The target is a DUF59-containing protein from Aquificota: MGKLISEVEILKLLKEVYDPEIPLDIVNLGLVRRIIIDDGKIEIVLTLTTPNCPLEDLITRSIINKLSKRLDGMTEVSIRFDFSKPWNTKMISEEGKEKLRSLGWKV

The starting binder is a nanobody, numbered sequentially along its chain: EVQLVESGGGVVQPGGSLRLSCAASGFTLSDATPYWYRQAAGIERELIASITIRGITNYVKSVKGRFTISRDNSENTMYLQMNSLRAEDTGLYYCATIRVNRRNNHKTFHWGQGTLVTVSS

A model of the two together, with the target as the first chain:
Amino acid sequence: MGKLISEVEILKLLKEVYDPEIPLDIVNLGLVRRIIIDDGKIEIVLTLTTPNCPLEDLITRSIINKLSKRLDGMTEVSIRFDFSKPWNTKMISEEGKEKLRSLGWKV
Amino acid sequence: EVQLVESGGGVVQPGGSLRLSCAASGFTLSDATPYWYRQAAGIERELIASITIRGITNYVKSVKGRFTISRDNSENTMYLQMNSLRAEDTGLYYCATIRVNRRNNHKTFHWGQGTLVTVSS
Repeated sequence: MGKLISEVEILKLLKEVYDPEIPLDIVNLGLVRRIIIDDGKIEIVLTLTTPNCPLEDLITRSIINKLSKRLDGMTEVSIRFDFSKPWNTKMISEEGKEKLRSLGWKV
Repeated sequence: EVQLVESGGGVVQPGGSLRLSCAASGFTLSDATPYWYRQAAGIERELIASITIRGITNYVKSVKGRFTISRDNSENTMYLQMNSLRAEDTGLYYCATIRVNRRNNHKTFHWGQGTLVTVSS
């Protein structure tokens, strides 16, 4: 059985991807809605704090750059943004709130 | 099933040439943006060449003038012609494509498995 990247490994890589406006990674910021892994194909469903097409492109490119280091068994990555449920600050993880507070943010 | 299969890698002396091929199946290459990436040991994979659907090419400085990306839509194949090869060109070369679903703006990236290019005397 071939070794495929796990959801845990994907989340770890996504923690290196930052929101371009908020100094927090997209996982702690609550932007990752779903990660679906099926037979070497990955679908990542994201949101943003506010819908913004240029930010979609920036975040997508950052994710692909991080995932490119883990190509073993992976041949396809699909990234889509879902704004059907608006983001709010309660989606920020406790770790994320602590990080923002250390930078002077009121969360 | 979408597949990208690279071929044409091998061992070559400095100053030599290689032509890499990437056969696409499961989609029409004319509908996608082709890319070539390379990855040397211990280094992040880097984008080195691209060609737009309209035929506009882009290269990183380290390969510009030496490498040429092209596609043959009738054969559903993309190519990388590599001339004046140097030791620092050694690495795994991956072809890749991006397809964007115009209805919902979903972006899908595909990669091949890579072909090894070794430039040594």

Every structure and outcome here comes from computational prediction, and none has been measured.

The first step puts glutamate in place of His106 in the binder's CDR3, and the complex is predicted to form more readily. The histidine rests against target Arg80. The glutamate keeps that contact and adds target Ser78, although it also comes near the negative charge of target Glu43. An acid may suit the neighbouring arginine, but no salt bridge is modelled. This variant becomes the template, the best design so far and the one that receives further mutations.

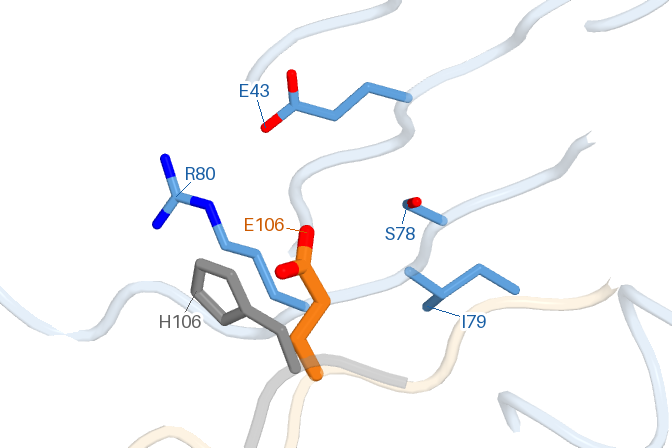
Glutamate in place of His106, with the old side chain gray, the new one orange, and target Glu43, Ser78 and Arg80 blue. Throughout, dashed lines are the polar contacts of just the one model drawn; some don't hold up in repeat predictions, and the text doesn't count them.

With arginine in place of both Asn105 and Lys107, the nanobody is a stronger predicted binder than the template. At binder position 105, a hydrogen bond to target Glu56 becomes a salt bridge, and the arginine lies against target Phe81 and Phe83, pairing backbones with Phe81. Binder Arg107 keeps the lysine's contacts with the target (a salt bridge to Asp57, packing against Thr60 and a backbone hydrogen bond to Ile79) and also bridges to Glu56. Long, basic side chains seem to suit this acidic patch, though the two contributions cannot be separated here. Both mutations enter the template.

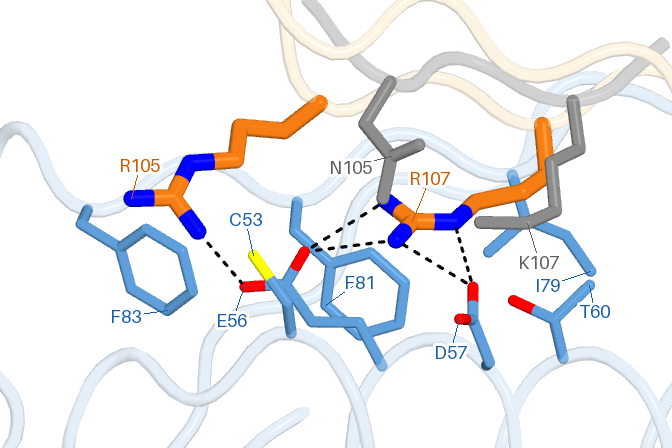
Arginine in place of Asn105 and Lys107, with target Glu56, Asp57, Phe81 and Phe83.

One would expect a variant with glutamine in place of Tyr35 and alanine in place of Arg105 to bind more weakly than the template. Binder position 35, in CDR1, only grazes target Arg61 with either residue. The alanine gives up all the arginine's interactions with target Glu56, Phe81 and Phe83. That is the likelier cause, and new contacts elsewhere, including a salt bridge from binder Arg45 to target Asp72, do not compensate.

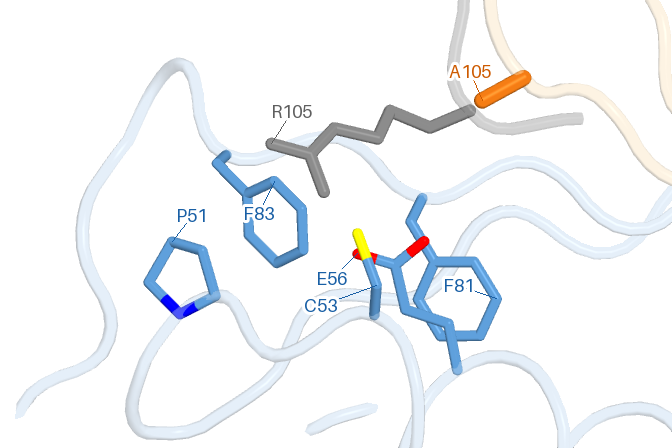
Alanine in place of Arg105, with target Glu56, Phe81 and Phe83.

With aspartate in place of Thr108 and leucine in place of Phe109, the complex is computed to form far less readily. In the template, the threonine sits against target Glu76 and Ser78, and the phenylalanine against target Ile64 and Leu71. The variant cannot be placed reliably, so repulsion from Glu76 and poorer hydrophobic packing are only possible explanations.

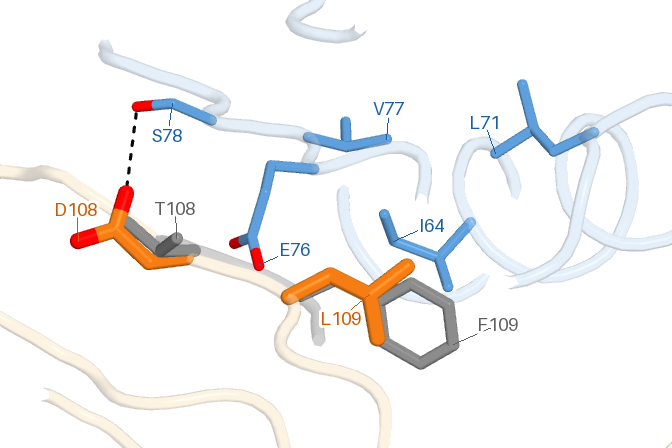
Aspartate in place of Thr108 and leucine in place of Phe109, with target Ile64, Leu71, Glu76 and Ser78.

Arginine in place of Glu106, together with tyrosine in place of Phe109, gives a weaker predicted binder. The arginine forms a salt bridge with target Glu43 but brings positive charge close to target Arg80. The more polar tyrosine ring keeps target Ile64 and loses Leu71. Binder Arg105 also comes away from target Phe81 and Phe83, which suggests that one or both mutations disturb the neighbouring loop.

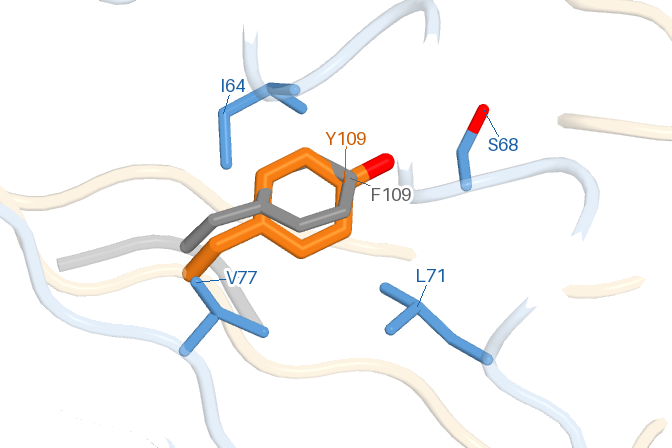
Tyrosine in place of Phe109, with target Ile64, Leu71 and Val77.

Methionine in place of Arg105 would be expected to weaken binding. It preserves the packing against target Phe81 and Phe83 and the backbone bond to Phe81, but it has no charge to pair with target Glu56. As the only mutation in this step, it suggests that the salt bridge adds something a long side chain alone cannot supply.

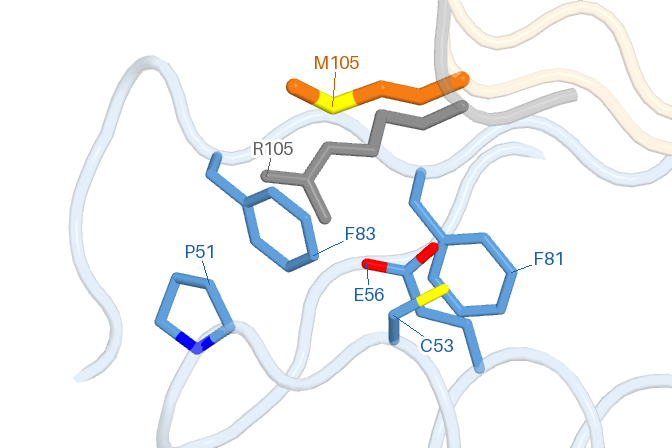
Methionine in place of Arg105, with target Glu56, Phe81 and Phe83.

With tryptophan in place of Tyr35 and threonine in place of Arg105, the modelled complex forms far less readily. The larger ring settles against target Arg61 and Ile64, where the tyrosine made little contact. The short, branched threonine only brushes target Glu56 and Ile79, losing the salt bridge and both aromatic partners. That loss probably matters, though the tryptophan may carry a cost of its own.

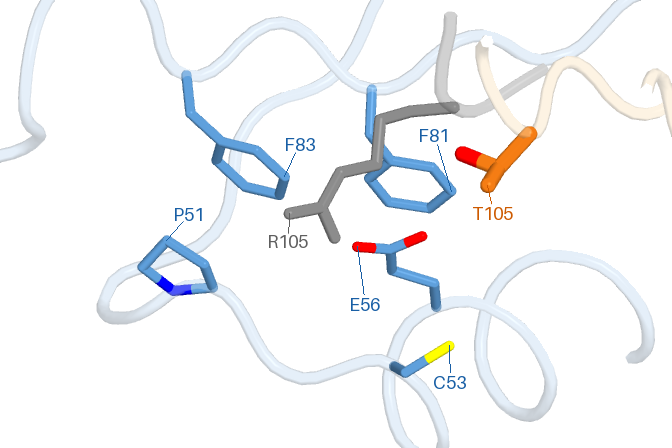
Threonine in place of Arg105, with target Glu56, Phe81 and Phe83.

The variant with phenylalanine in place of Arg107 is predicted to be about as effective a binder as the template. The salt bridges to target Glu56 and Asp57 disappear, but the ring lies against both residues and against target Thr60 and Phe81, and the backbone bond to target Ile79 holds. Broader packing appears to make up for the lost charge pairing. The template keeps Arg107.

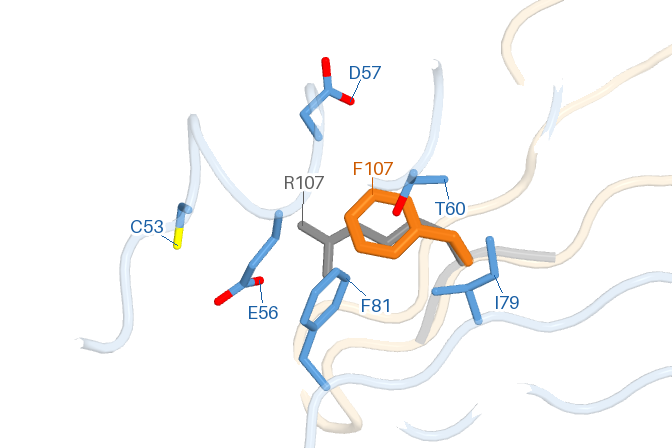
Phenylalanine in place of Arg107, with target Glu56, Asp57, Thr60 and Phe81.

One would expect much weaker binding with serine in place of Arg105 and glutamate in place of Phe109. No dependable arrangement of the complex emerges, so there are no new contacts to examine. On chemical grounds, serine lacks the arginine's reach and charge, while glutamate would bring a carboxylate to the hydrophobic surface of target Ile64 and Leu71.

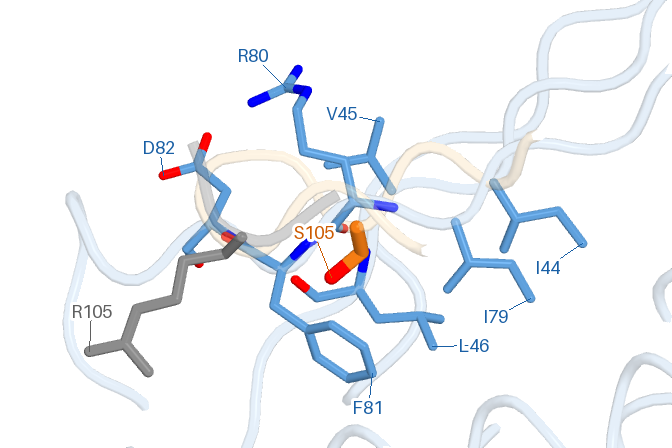
Serine in place of Arg105, laid onto the template's pose, with target Ile79, Arg80 and Phe81.

With proline in place of Glu106 and glycine in place of Arg107, the complex is predicted to form far less readily. Here too the binder's position is uncertain. In the template, this stretch runs along a target strand, touching Ser78 and Arg80 and pairing backbones with Ile79. Proline restricts the backbone and glycine loosens it, so either could upset that pairing, besides removing the original side-chain contacts.

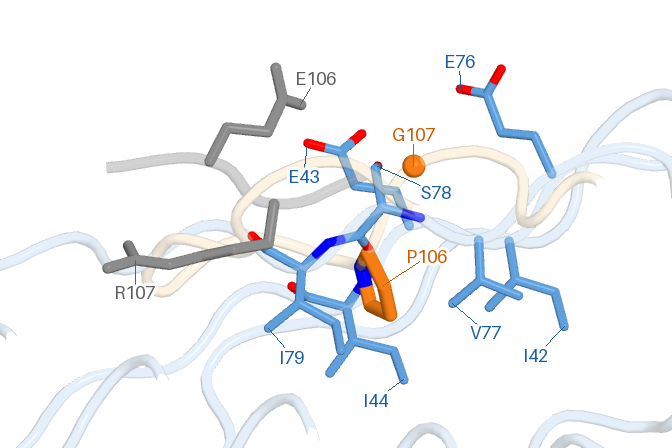
Proline in place of Glu106 and glycine in place of Arg107, laid onto the template's pose, with target Glu43, Ser78 and Ile79.

Glycine in place of Arg105, on its own, makes a much weaker predicted binder. The contacts with target Glu56, Phe81 and Phe83 all go, leaving a glancing touch on target Ile79. The penalty is larger than with methionine, which suggests that packing and backbone pairing at this position matter alongside charge. Glycine's flexibility may add to the loss.

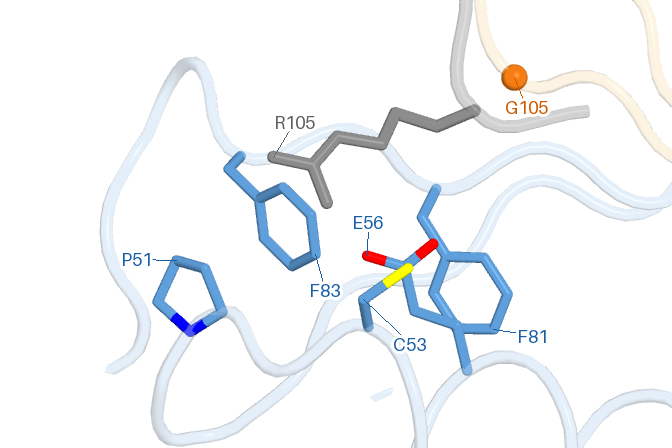
Glycine in place of Arg105, with target Glu56, Phe81 and Phe83.

A variant with leucine in place of Tyr35 and glutamate in place of Ile98 is expected to bind far more tightly than the template. The isoleucine, in CDR3, hardly reaches target Ile64, whereas the glutamate forms a salt bridge with Arg61 on the target's helix. The leucine makes no lasting contact. Elsewhere, binder Tyr37 meets target Ser68 and binder Phe109 meets target Thr60, while binder Arg107 loses its bridge to target Glu56 and sits near Arg61. The new charge pair is the most evident explanation, but the leucine may help by making room. Both mutations join the template.

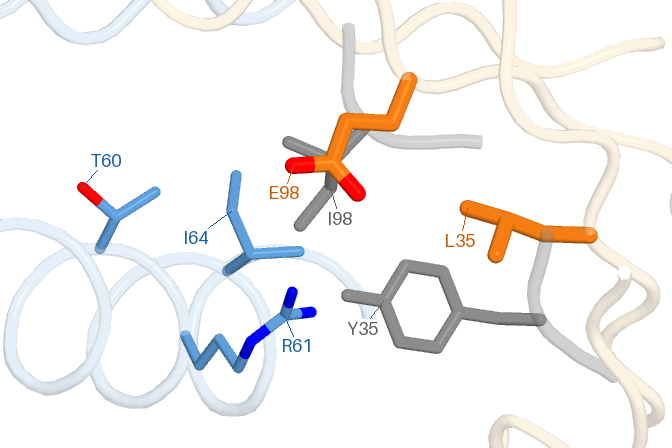
Leucine in place of Tyr35 and glutamate in place of Ile98, with target Thr60, Arg61 and Ile64.

With lysine in place of Arg107 and tyrosine in place of Phe109, the modelled complex forms less readily than with the new template. The local contacts do little to explain this: the lysine still bridges to target Asp57, the tyrosine still covers target Thr60 and Ile64, and both backbone bonds remain. However, binder Arg105 loses its backbone bond to target Phe81 and its contact with Phe83, as in the earlier step containing Tyr109.

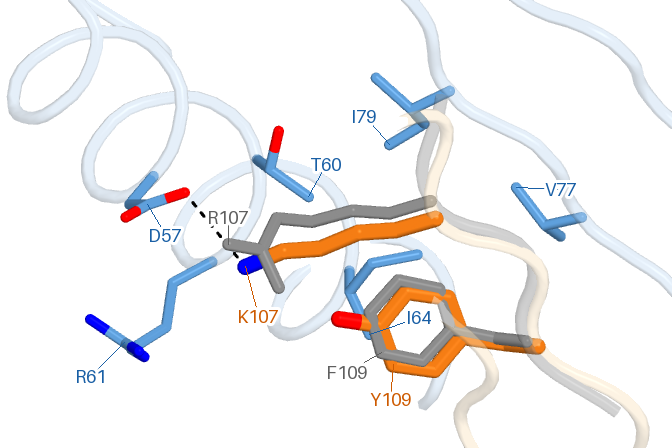
Lysine in place of Arg107 and tyrosine in place of Phe109, with target Asp57, Thr60 and Ile64.

Glutamate in place of Arg105 yields a weaker computed binder. The charge reversal sets an acid beside target Glu56, and the contacts with target Phe81 and Phe83 are lost. The salt bridge between binder Glu98 and target Arg61 also breaks, so the effect seems to spread beyond the mutated site.

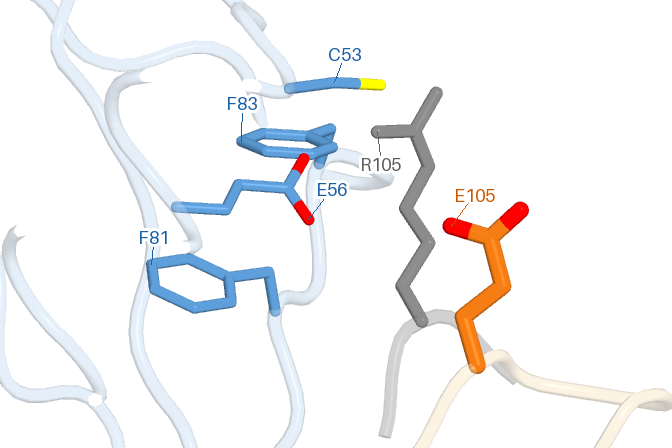
Glutamate in place of Arg105, with target Glu56, Phe81 and Phe83.

One would expect threonine in place of Asn104, with valine in place of Thr108, to loosen binding. Binder position 104 loses its faint contact with target Arg80 and Phe81. The valine, similar in shape to threonine but without its hydroxyl, keeps target Glu76 and loses Ser78. Binder Arg105 again gives up target Phe83 and the backbone bond to Phe81, and either mutation could be responsible.

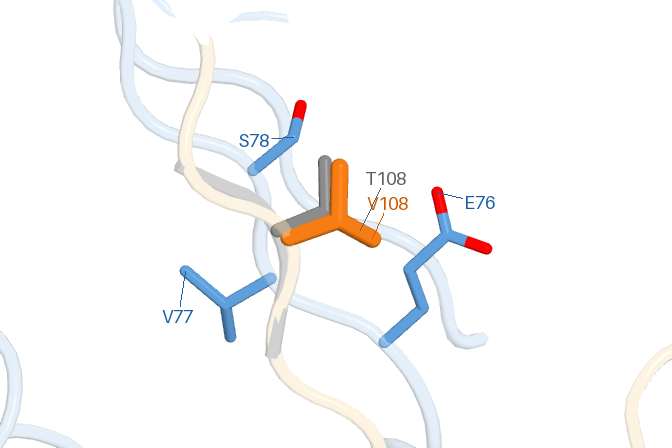
Valine in place of Thr108, with target Glu76, Val77 and Ser78.

With tyrosine in place of Glu106 and arginine in place of Phe109, the complex is predicted to form far less readily. The tyrosine retains target Arg80 but not Ser78. The arginine keeps the backbone bond to target Val77, but loses target Thr60 and lays a charged side chain against Ile64, probably a poor match. Binder Glu98 also parts from target Arg61, and binder Tyr37 from target Ser68.

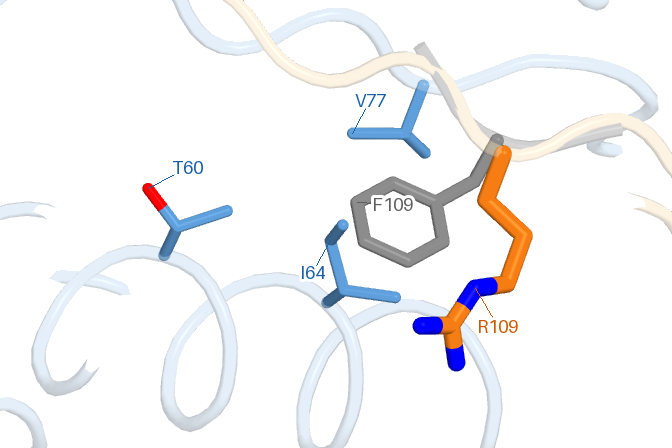
Arginine in place of Phe109, with target Thr60, Ile64 and Val77.

The variant with glutamate in place of Arg107 is a weaker predicted binder than the template. It keeps the contact with target Thr60 and the backbone bond to target Ile79, but swaps charge partners, bridging to target Arg61 while sitting close to the acidic Asp57. Since neutral phenylalanine is tolerated here in the earlier template, repulsion from Asp57 is a likelier cause than the loss of positive charge alone.

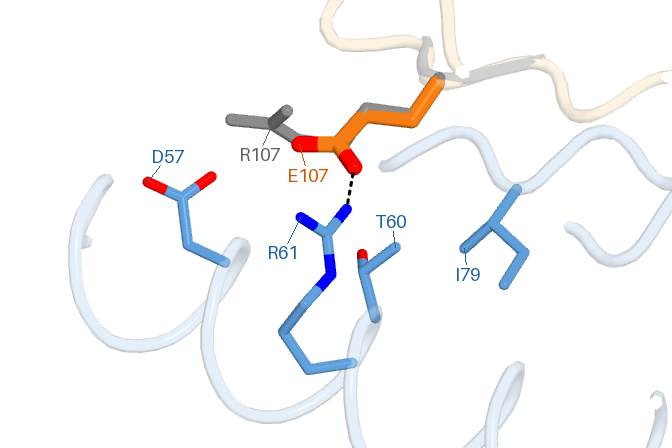
Glutamate in place of Arg107, with target Asp57, Thr60, Arg61 and Ile79.

The best design of the series carries Leu35, Glu98, Arg105, Glu106 and Arg107, and is predicted to bind far more tightly than the start: EVQLVESGGGVVQPGGSLRLSCAASGFTLSDATPLWYRQAAGIERELIASITIRGITNYVKSVKGRFTISRDNSENTMYLQMNSLRAEDTGLYYCATERVNRRNRERTFHWGQGTLVTVSS

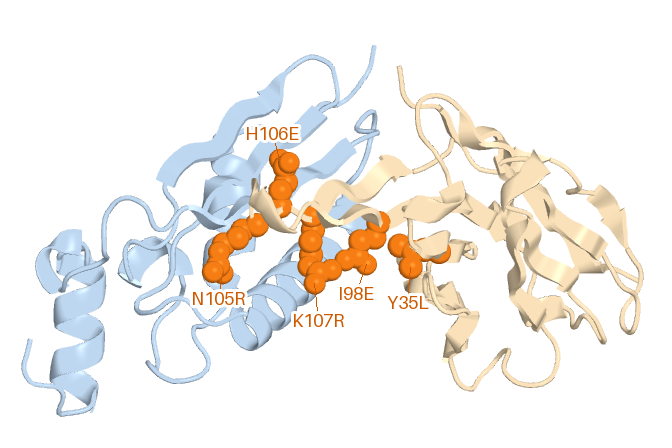
The whole final complex, with the target pale blue, the binder pale orange and the side chains that differ from the start as orange spheres.

The predictions favor a binder whose CDR3 runs along the target's strand, with binder positions 105, 107 and 109 pairing backbones with target Phe81, Ile79 and Val77. Position 105 does best with arginine, which both bridges to target Glu56 and reaches Phe81 and Phe83. Position 107 accepts arginine or phenylalanine, and position 106 prefers glutamate to histidine beside target Arg80. Threonine at 108 and phenylalanine at 109, the latter against target Ile64, are worth keeping, although their replacements come only in paired mutations.

On the target's helix, the favored combination is binder Glu98 opposite Arg61, together with leucine at binder position 35. The framework completes the modelled interface, with Tyr37 on target Ser68, Glu44 paired with target Lys69, and Trp111 against target Ile64, Leu71 and Val77, though no step varies these three. The predictions disfavor small, uncharged or acidic residues at binder position 105 and an acid at 107. Less certainly, because the evidence comes from pairs, they also disfavor charge or an added hydroxyl at 109, and proline or glycine at 106 and 107 respectively.